Student: The target is a DUF1540 domain-containing protein, with this sequence: MTAMLEMRPIAECTVSGCSYNDHSNCHAFAITVGGRESADAACATFIPLSSKGGLAKVTGHVGACQRADCQHNESLECTASSVKIGAGADAADCLTFQAR

The starting design is a 79-residue minibinder: SKLLKKRHFLILKLMLKEYAKEPRSEEDLKKLRLQIKNAVRIMKRNLGGEISLKEIKDFIREKSKEFGKDFEKVIKEIN

Predicted structure:
């Protein structure tokens, strides 16, 4: 279909406490990145649950990004080739965020 | 915003399509239902008063007809 409408993959997530994390891969299908512009860009999909969600063959992508101040954000979609999630000021932050 | 709402419903549609995609074990279906439940929680958090639980459930029933799959177990799990 169109590469410009493709959701970008989560290349790595080091937040092992998340229900969707398995061996540094995200299995949440699609994440939403949020957070206020004066704070770190947070993975809003993070869930600290012991029960594991998602299927091994269903990998995570960036479904939506609310951080309009990120240079990768275009109309709430991410244009980076891939995204990394890890701990920061929040339990799970978008480490690919780049302020404009 | 209307664009964010459209993005969230697109994501929900794709998850429902994955849920309906092939015969799956009950364990896999439970995992997918949890994933959809969490996606609905995120929708309500991010859209606030722009979305109601009824609207989300109506959308899921519409996709049930569209995909030819019974989503009542999915609907039962969202609140």
């Amino acid at each position: 279909m169109t590469a410009m409408l493709e959701m970008r993959p989560i290349a790595e997530c080091t937040v092992s406490g998340c229900s969707y994390n398995d061996h540094s891969n995200c299995h949440a299908f699609a994440i939403t990145v949020g957070g206020r512009e004066s704070a770190d860009a947070a993975c809003a999909t993070f869930i600290p649950l012991s029960s594991k969600g998602g299927l091994a063959k269903v990998t995570g992508h960036v479904g939506a990004c609310q951080r309009a101040d990120c240079q990768h954000n275009e109309s709430l979609e991410c244009t980076a080739s891939s995204v990394k999630i890890g701990a920061g000021a929040d339990a799970a932050d978008c480490l690919t965020f780049q302020a404009r | 915003s209307k664009l964010l709402k459209k993005r969230h419903f697109l994501i929900l549609k794709l998850m429902l399509k994955e849920y309906a995609k092939e015969p799956r074990s009950e364990e896999d279906l439970k995992k997918l239902r949890l994933q959809i439940k969490n996606a609905v929680r995120i929708m309500k958090r991010n859209l606030g008063g722009e979305i109601s639980l009824k609207e989300i459930k109506d959308f899921i029933r519409e996709k049930s007809k569209e995909f030819g799959k019974d989503f009542e177990k999915v609907i039962k799990e969202i609140n």

Where do they meet?

Tutor: Two binder helices lie against target loops. On helix 1, Leu3 and Leu4 touch target Leu76, Arg7 pairs with target Glu77, and Leu14, Met15 and Glu18 meet target Phe29. Helix 2 runs past target Leu55, Tyr20, Ile47 and Gln66. All structures and binding changes here are computed, not measured.

Student: The first mutant carries Ile11→Gly, Asp28→Arg and Leu34→Phe. Binder Ile11 rests on target Ala30 and Gly63, Asp28 touches target Leu55, and Leu34 grazes target Tyr20. Does this make a better binder?

Tutor: No, it's predicted to be about the same, so the starting design stays. Gly11 makes only faint contact, Arg28 still meets target Leu55, and Phe34 settles against target Ser19, Tyr20, Ile47, Leu49 and Gly53. Gains and losses may cancel.

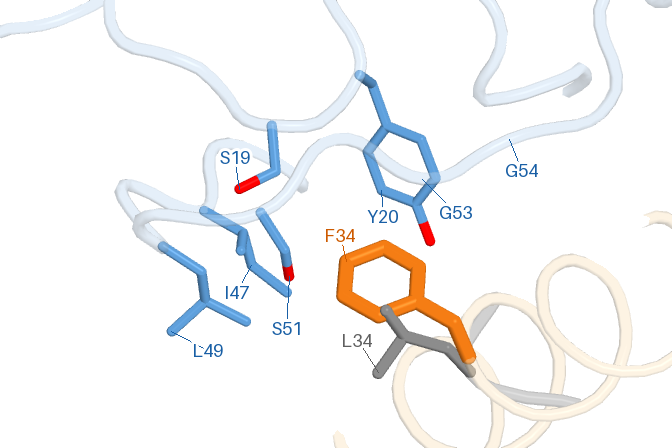
Leu34→Phe, old side chain gray and new orange, with target residues including Tyr20, Ile47 and Leu49 in blue. In every panel, a dashed line is a polar contact in that particular model; the discussion ignores those that don't recur across predictions.

Student: Binder Leu32, on helix 2, leans on target Leu55. Is binding preserved, improved or reduced following Leu32→Phe?

Tutor: Improved, in the prediction, making this the best design so far. Phe32 has no lasting target contact, and binder Lys31 shifts from target Leu55 to Gly54. The contacts don't explain the gain.

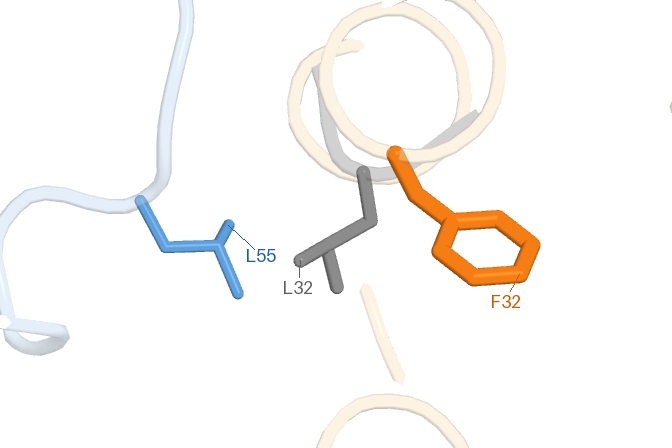
Leu32→Phe, shown with target Leu55.

Student: On helix 2, Lys31 touches target Gly53 and Gly54, Asn38 hydrogen-bonds to the target's Thr45 backbone, and Asn46 to target Gln66. Weaker or stronger with Lys31→Ser, Asn38→Trp and Asn46→Tyr?

Tutor: Weaker, as modelled. Ser31 gains a hydrogen bond to the target's Gly54 backbone, while Trp38 lies on target Ile47 and Tyr46 on target Thr32, Ala44 and Gln66. Both asparagine hydrogen bonds disappear, a plausible cost, though no single mutation can be blamed.

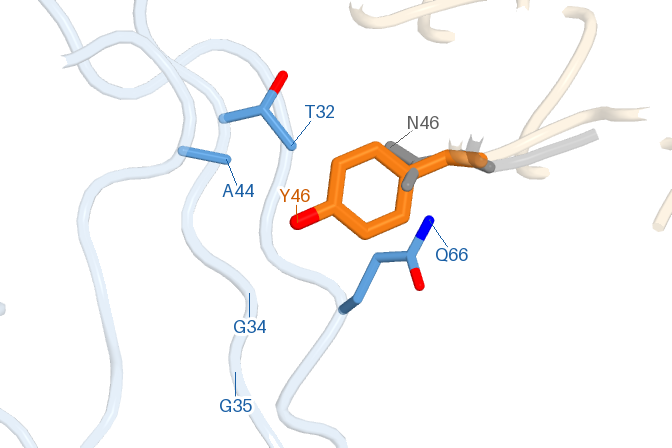
Asn46→Tyr, with target residues including Thr32, Ala44 and Gln66.

Student: On helix 1, Leu4 contacts target Leu76, Ile11 target Gly63, and Glu18 target Phe29 and Val58. Could you say whether Leu4→Tyr, Ile11→Tyr and Glu18→Asp are favourable together?

Tutor: No, they're predicted to be highly unfavourable. The binder can't be placed reliably, so its new contacts are unknown. Two bulky rings may crowd this helix face, but that is conjecture.

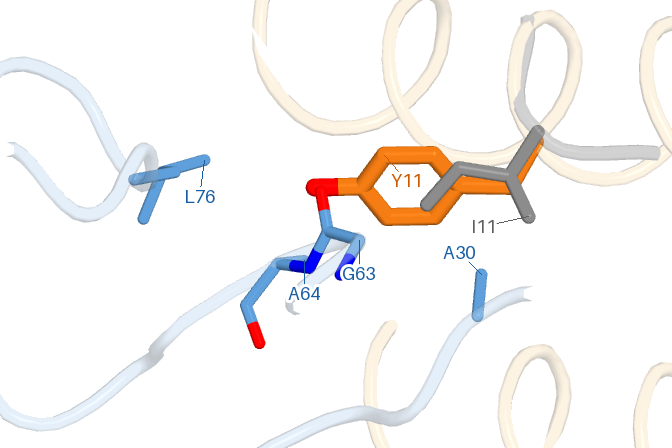
Ile11→Tyr, with the mutant laid onto the earlier pose beside target Ala30, Gly63, Ala64 and Leu76.

Student: Binder Arg41, on helix 2, hydrogen-bonds to the target's Ala44 backbone. What's your best estimate: does Arg41→Ile strengthen, weaken or preserve binding?

Tutor: It weakens it, by this prediction. Ile41 has no stable target contact, and binder Asn38 and Asn46 lose their hydrogen bonds too. In this design, arginine may help position that stretch of helix.

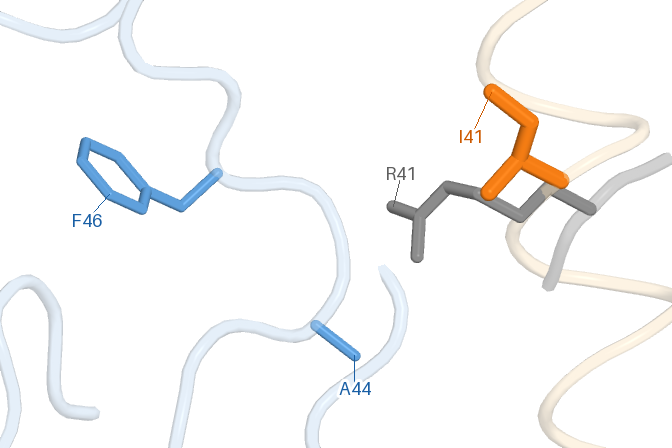
Arg41→Ile, with target Ala44 and Phe46.

Student: On helix 1, Leu4 meets target Leu76, Glu18 meets target Phe29 and Val58, and Tyr19 has no regular partner. Is binding preserved, improved or reduced following Leu4→Ile, Glu18→Gln and Tyr19→Arg?

Tutor: Reduced, as computed. Ile4 keeps target Leu76 and Arg19 reaches target Leu55, but Gln18 only brushes the target, and binder Leu3, Asp28 and Lys31 lose contacts. Looser packing could be responsible.

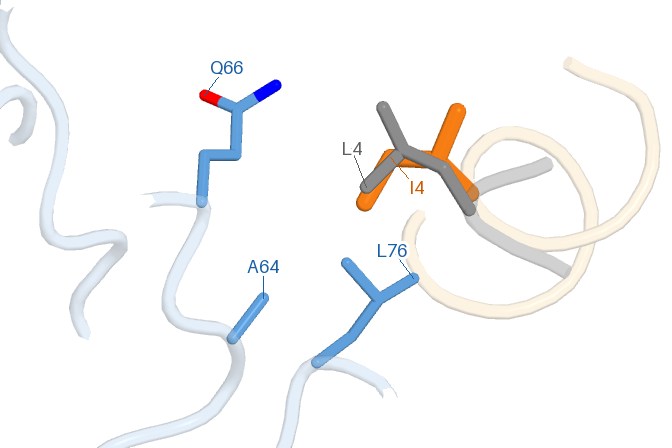
Leu4→Ile, with target Ala64, Gln66 and Leu76.

Student: Binder Asn38 touches target Ile47 as well as bonding to the target's Thr45 backbone. Weaker or stronger with Asn38→Phe alone?

Tutor: Weaker, the prediction says. The ring reaches target Ser19, Tyr20, Ile47 and Leu49, but the backbone bond goes, as does binder Asn46's bond to target Gln66. Added packing apparently doesn't repay the lost polar contacts.

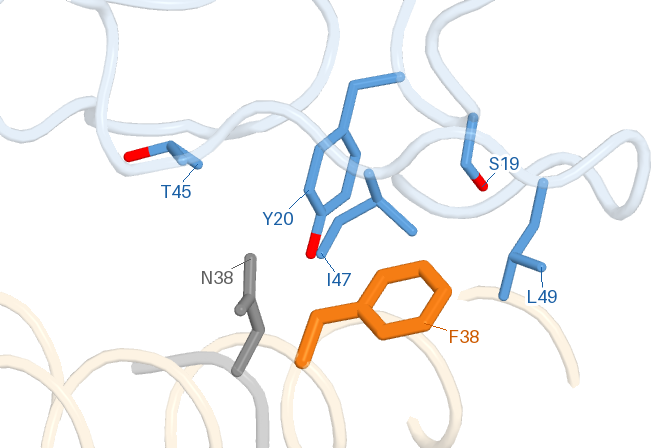
Asn38→Phe, with target Ser19, Tyr20, Thr45, Ile47 and Leu49.

Student: Binder Leu34, a helical turn away, just skims target Ser19, Tyr20, Ile47 and Leu49. Does Leu34→Phe alone make a better binder?

Tutor: Yes, it's predicted to, and it joins Phe32 in the best design so far. Phe34 sits against all those residues and target Gly53, while binder Asn38 switches its hydrogen bond to target Tyr20. The ring probably fills a largely hydrophobic patch that leucine hardly reaches. In the first mutant, the accompanying mutations or the absence of Phe32 may have hidden this benefit.

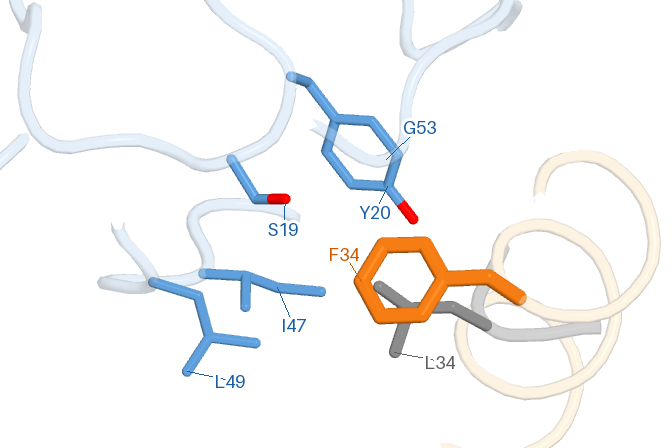
Leu34→Phe, with target Ser19, Tyr20, Ile47, Leu49 and Gly53.

Student: Binder Arg7 forms a salt bridge with target Glu77 and hydrogen-bonds to the target's Gly63 backbone. Met15 touches target Phe29, and Asp28 target Leu55. Are Arg7→Asn, Met15→Phe and Asp28→Trp favourable?

Tutor: No, strongly unfavourable, as modelled. Asn7 merely grazes target Ala64 and Leu76, Phe15 keeps target Phe29, and Trp28 finds no consistent partner. Asparagine is short and uncharged, so losing arginine's bonds is a likely contributor.

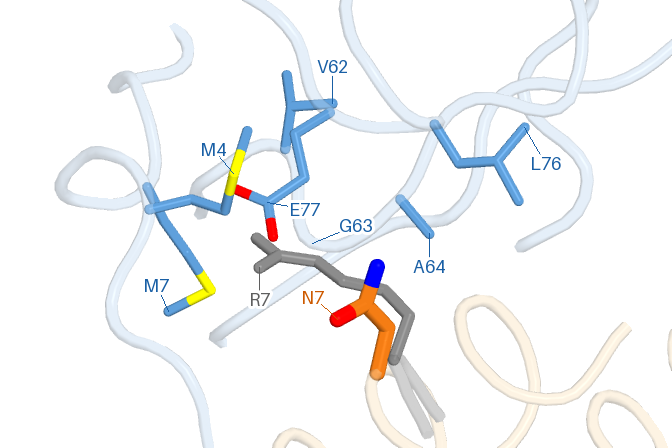
Arg7→Asn, with target residues including Gly63, Ala64, Leu76 and Glu77.

Student: Asp70 sits in a binder loop without sustained target contact. Would you estimate that Asp70→Asn strengthens, weakens or preserves binding?

Tutor: It preserves it, by the computed estimate, and isn't kept. Asn70 also stays off the target, so this charge seems to matter little.

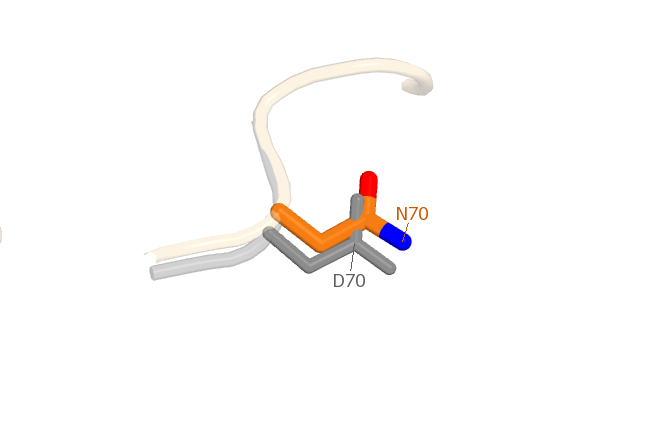
Asp70→Asn, with no target residue close enough to draw.

Student: Binder Arg7 holds target Gly63 and Glu77, Lys31 lies on target Gly53 and Leu55, and Arg41 now only brushes target Ile47. Is binding preserved, improved or reduced following Arg7→Asn, Lys31→Thr and Arg41→Ala?

Tutor: Greatly reduced, in the prediction, with no trustworthy arrangement to read contacts from. Losing Arg7 is again a suspect, but three positive side chains go at once.

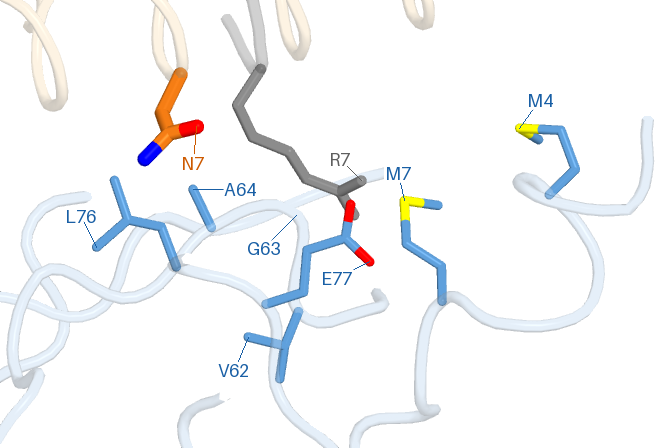
Arg7→Asn, with target residues including Val62, Gly63 and Glu77.

Student: Besides Arg7's bonds to target Gly63 and Glu77, binder Leu14 touches target Phe29, and Asn38 bonds to target Tyr20. Weaker or stronger with Arg7→Ile, Leu14→Phe and Asn38→Tyr?

Tutor: Weaker, as computed. Ile7 meets target Ala64 and Leu76, Phe14 target Leu5 and Phe29, and Tyr38 target Ile47. The polar bonds at positions 7 and 38 vanish, and hydrophobic contact seems a poor substitute.

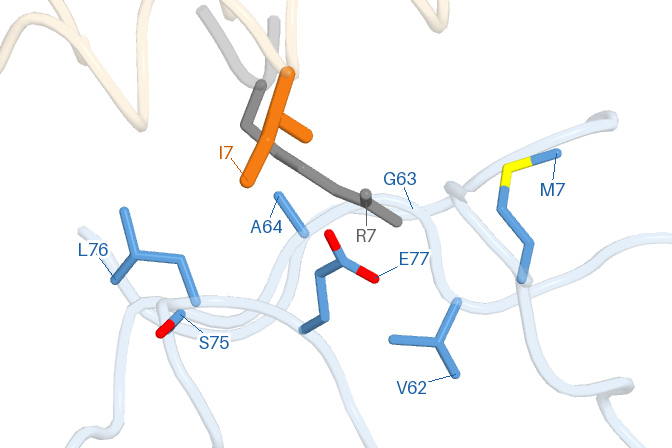
Arg7→Ile, with target residues including Gly63, Ala64, Leu76 and Glu77.

Student: Binder Asp28, early in helix 2, rests against target Leu55. Could you say whether Asp28→Ile is favourable?

Tutor: It's predicted to be neutral, so Asp28 stays. Ile28 scarcely reaches target Leu55, and binder Lys31 loses contacts while helix 1 gains some. A hydrophobic neighbour apparently isn't enough to reward a hydrophobic side chain.

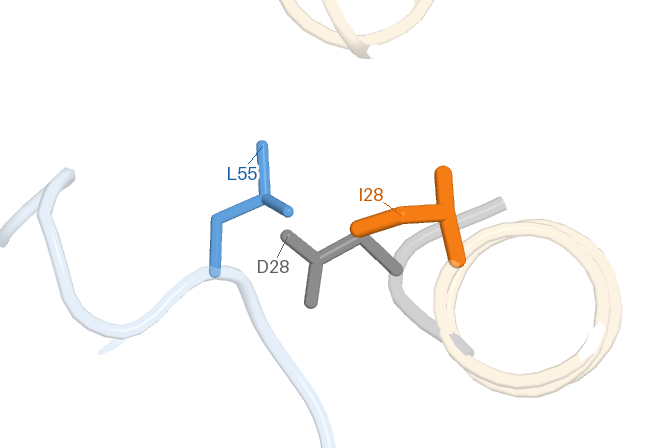
Asp28→Ile, with target Leu55.

Student: Binder Gln35, midway along helix 2, touches target Tyr20 and hydrogen-bonds to the backbone of target His27 and Ala28. What's your estimate for binding with Gln35→Phe?

Tutor: It weakens sharply, by this prediction. Phe35 contacts target Tyr20, Ala28 and Phe29, but its ring can't replace those hydrogen bonds. It probably covers polar backbone groups while leaving them without a partner.

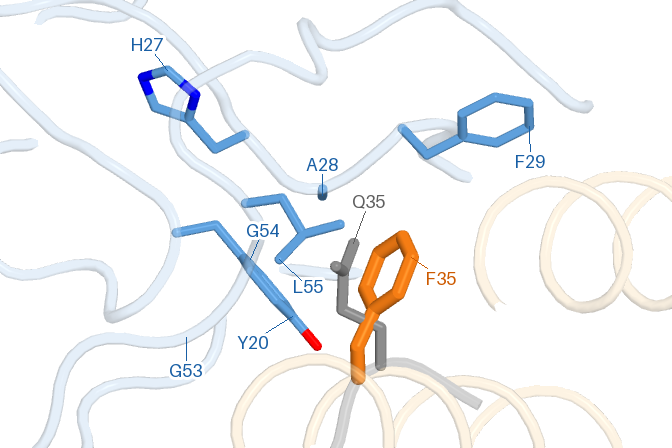
Gln35→Phe, with target residues including Tyr20, His27, Ala28 and Phe29.

Student: Binder His8, on helix 1, grazes target Thr32, Asp28 touches target Leu55, and Asp70 is off the interface. Do His8→Leu, Asp28→Glu and Asp70→Asn make a better binder?

Tutor: Yes, as modelled, and all three enter the best design so far. Leu8 lightly touches target Thr32 and Ala64, Glu28 keeps target Leu55, and Asn70 stays clear. Binder Asn46 even loses its bond to target Gln66, so the contacts offer little explanation. Asp70→Asn is neutral alone, which points toward the other two without separating them.

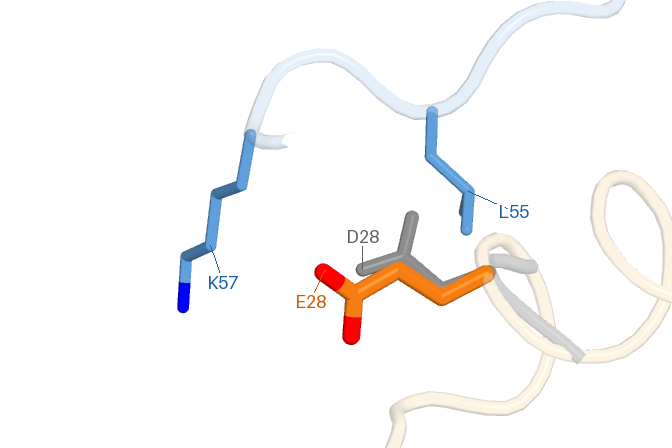
Asp28→Glu, with target Leu55 and Lys57.

Student: Binder Pro23, in the loop between these helices, has no persistent target contact. Is binding preserved, improved or reduced following Pro23→Leu?

Tutor: Reduced, in the prediction. Leu23 has none either, but binder Tyr19 gains target Leu55 and Val58, while binder Phe34 loses target Ile47. Proline's rigidity may help align the helices.

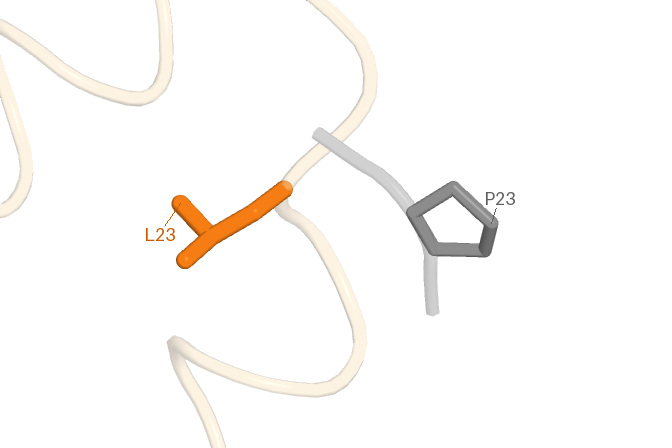
Pro23→Leu, with the old binder laid onto the new pose and no target residue close enough to draw.

Student: Binder Arg24, in the same loop, also lacks a regular target partner. Weaker or stronger with Arg24→Asp?

Tutor: Weaker, as computed. Asp24 makes only glancing contact with target Lys57, which doesn't account for the loss. Reversing the charge might disturb the binder's own loop.

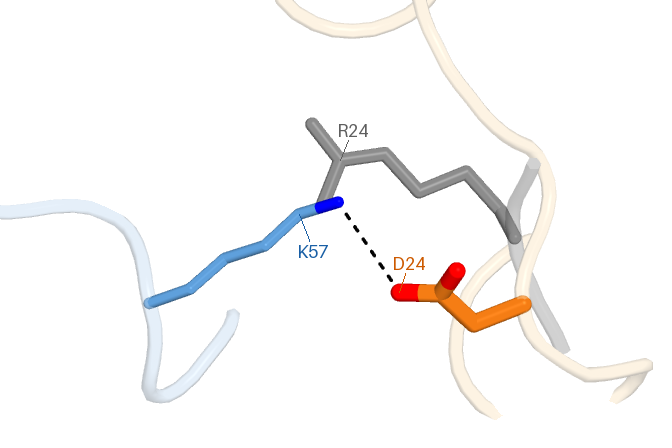
Arg24→Asp, with target Lys57.

Student: Lys69 lies in a binder loop, off the interface. Is Lys69→Arg a favourable change?

Tutor: Neither favourable nor harmful, the prediction says, and Lys69 stays. Arg69 keeps the charge and likewise doesn't engage the target.

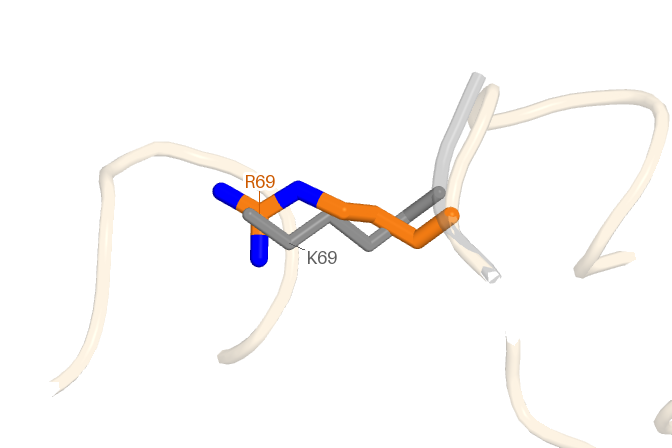
Lys69→Arg, with no target residue near enough to show.

Student: Binder Arg7 bonds to target Gly63 and Glu77, Lys31 lies along target Gly53, Gly54 and Leu55, and Arg41 skims target Ile47. Would you estimate that Arg7→Met, Lys31→Ser and Arg41→Leu strengthen, weaken or preserve binding?

Tutor: They weaken it greatly, by the computed estimate. Binder Met7 touches target Ala64, Leu76 and Glu77 without arginine's polar bonds. Ser31 bonds to the target's Gly54 backbone, and Leu41 has no firm contact. Binder Glu22 also loses its salt bridge to target Lys57, and Asn38 its bond to target Tyr20. These polar losses probably add up.

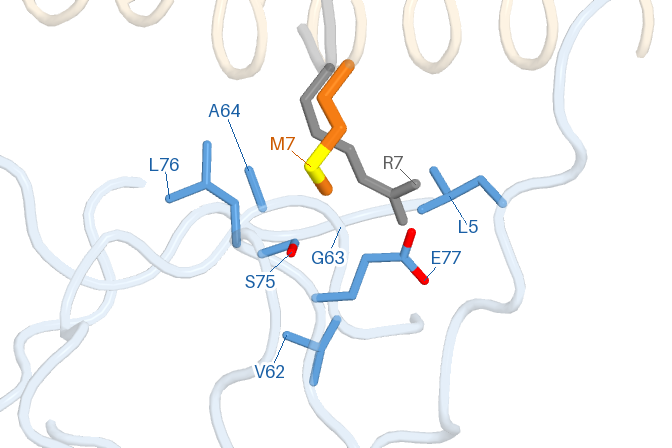
Arg7→Met, with target residues including Gly63, Ala64, Leu76 and Glu77.

Student: Which design comes out best overall?

Tutor: The one carrying His8→Leu, Asp28→Glu, Leu32→Phe, Leu34→Phe and Asp70→Asn. It is predicted to bind far better than the start, with a confidently modelled interface. Its sequence is: SKLLKKRLFLILKLMLKEYAKEPRSEEELKKFRFQIKNAVRIMKRNLGGEISLKEIKDFIREKSKEFGKNFEKVIKEIN

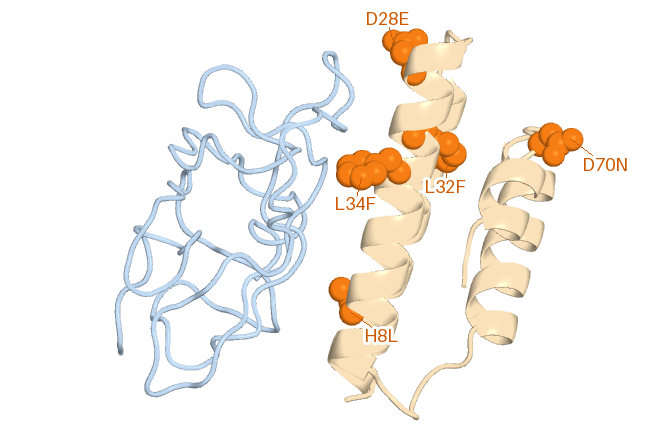
The final complex, with the target pale blue, the binder pale orange and the side chains that differ from the start as orange spheres.

Student: So what does this target want from a binder?

Tutor: On helix 1, the predictions favour Arg7, long and positive, reaching target Glu77 and the Gly63 backbone. Every mutant replacing it fares worse, though always with other mutations alongside. Around it, the best design keeps hydrophobic side chains: Leu3 and Leu4 on target Leu76, Ile11 on target Gly63, and Leu14 and Met15 on target Phe29.

On helix 2, they favour an aromatic Phe34 against target Tyr20, Ile47 and Leu49, beside two hydrogen-bonding amides: Gln35 for the target's Ala28 backbone and Asn38 for target Tyr20. Glu28 and Lys31 cover target Leu55, and Ile42 covers target Thr32 and Thr45. Phe32 helps for reasons the contacts leave open. In the connecting loop, where Glu22 pairs with target Lys57, Pro23 and Arg24 are worth keeping despite their lack of direct contact.

Above all, the predictions favour adding bulk where a hydrophobic side chain falls short of the target, as at binder position 34, and avoiding it where it displaces a polar bond, as at 35 and 38.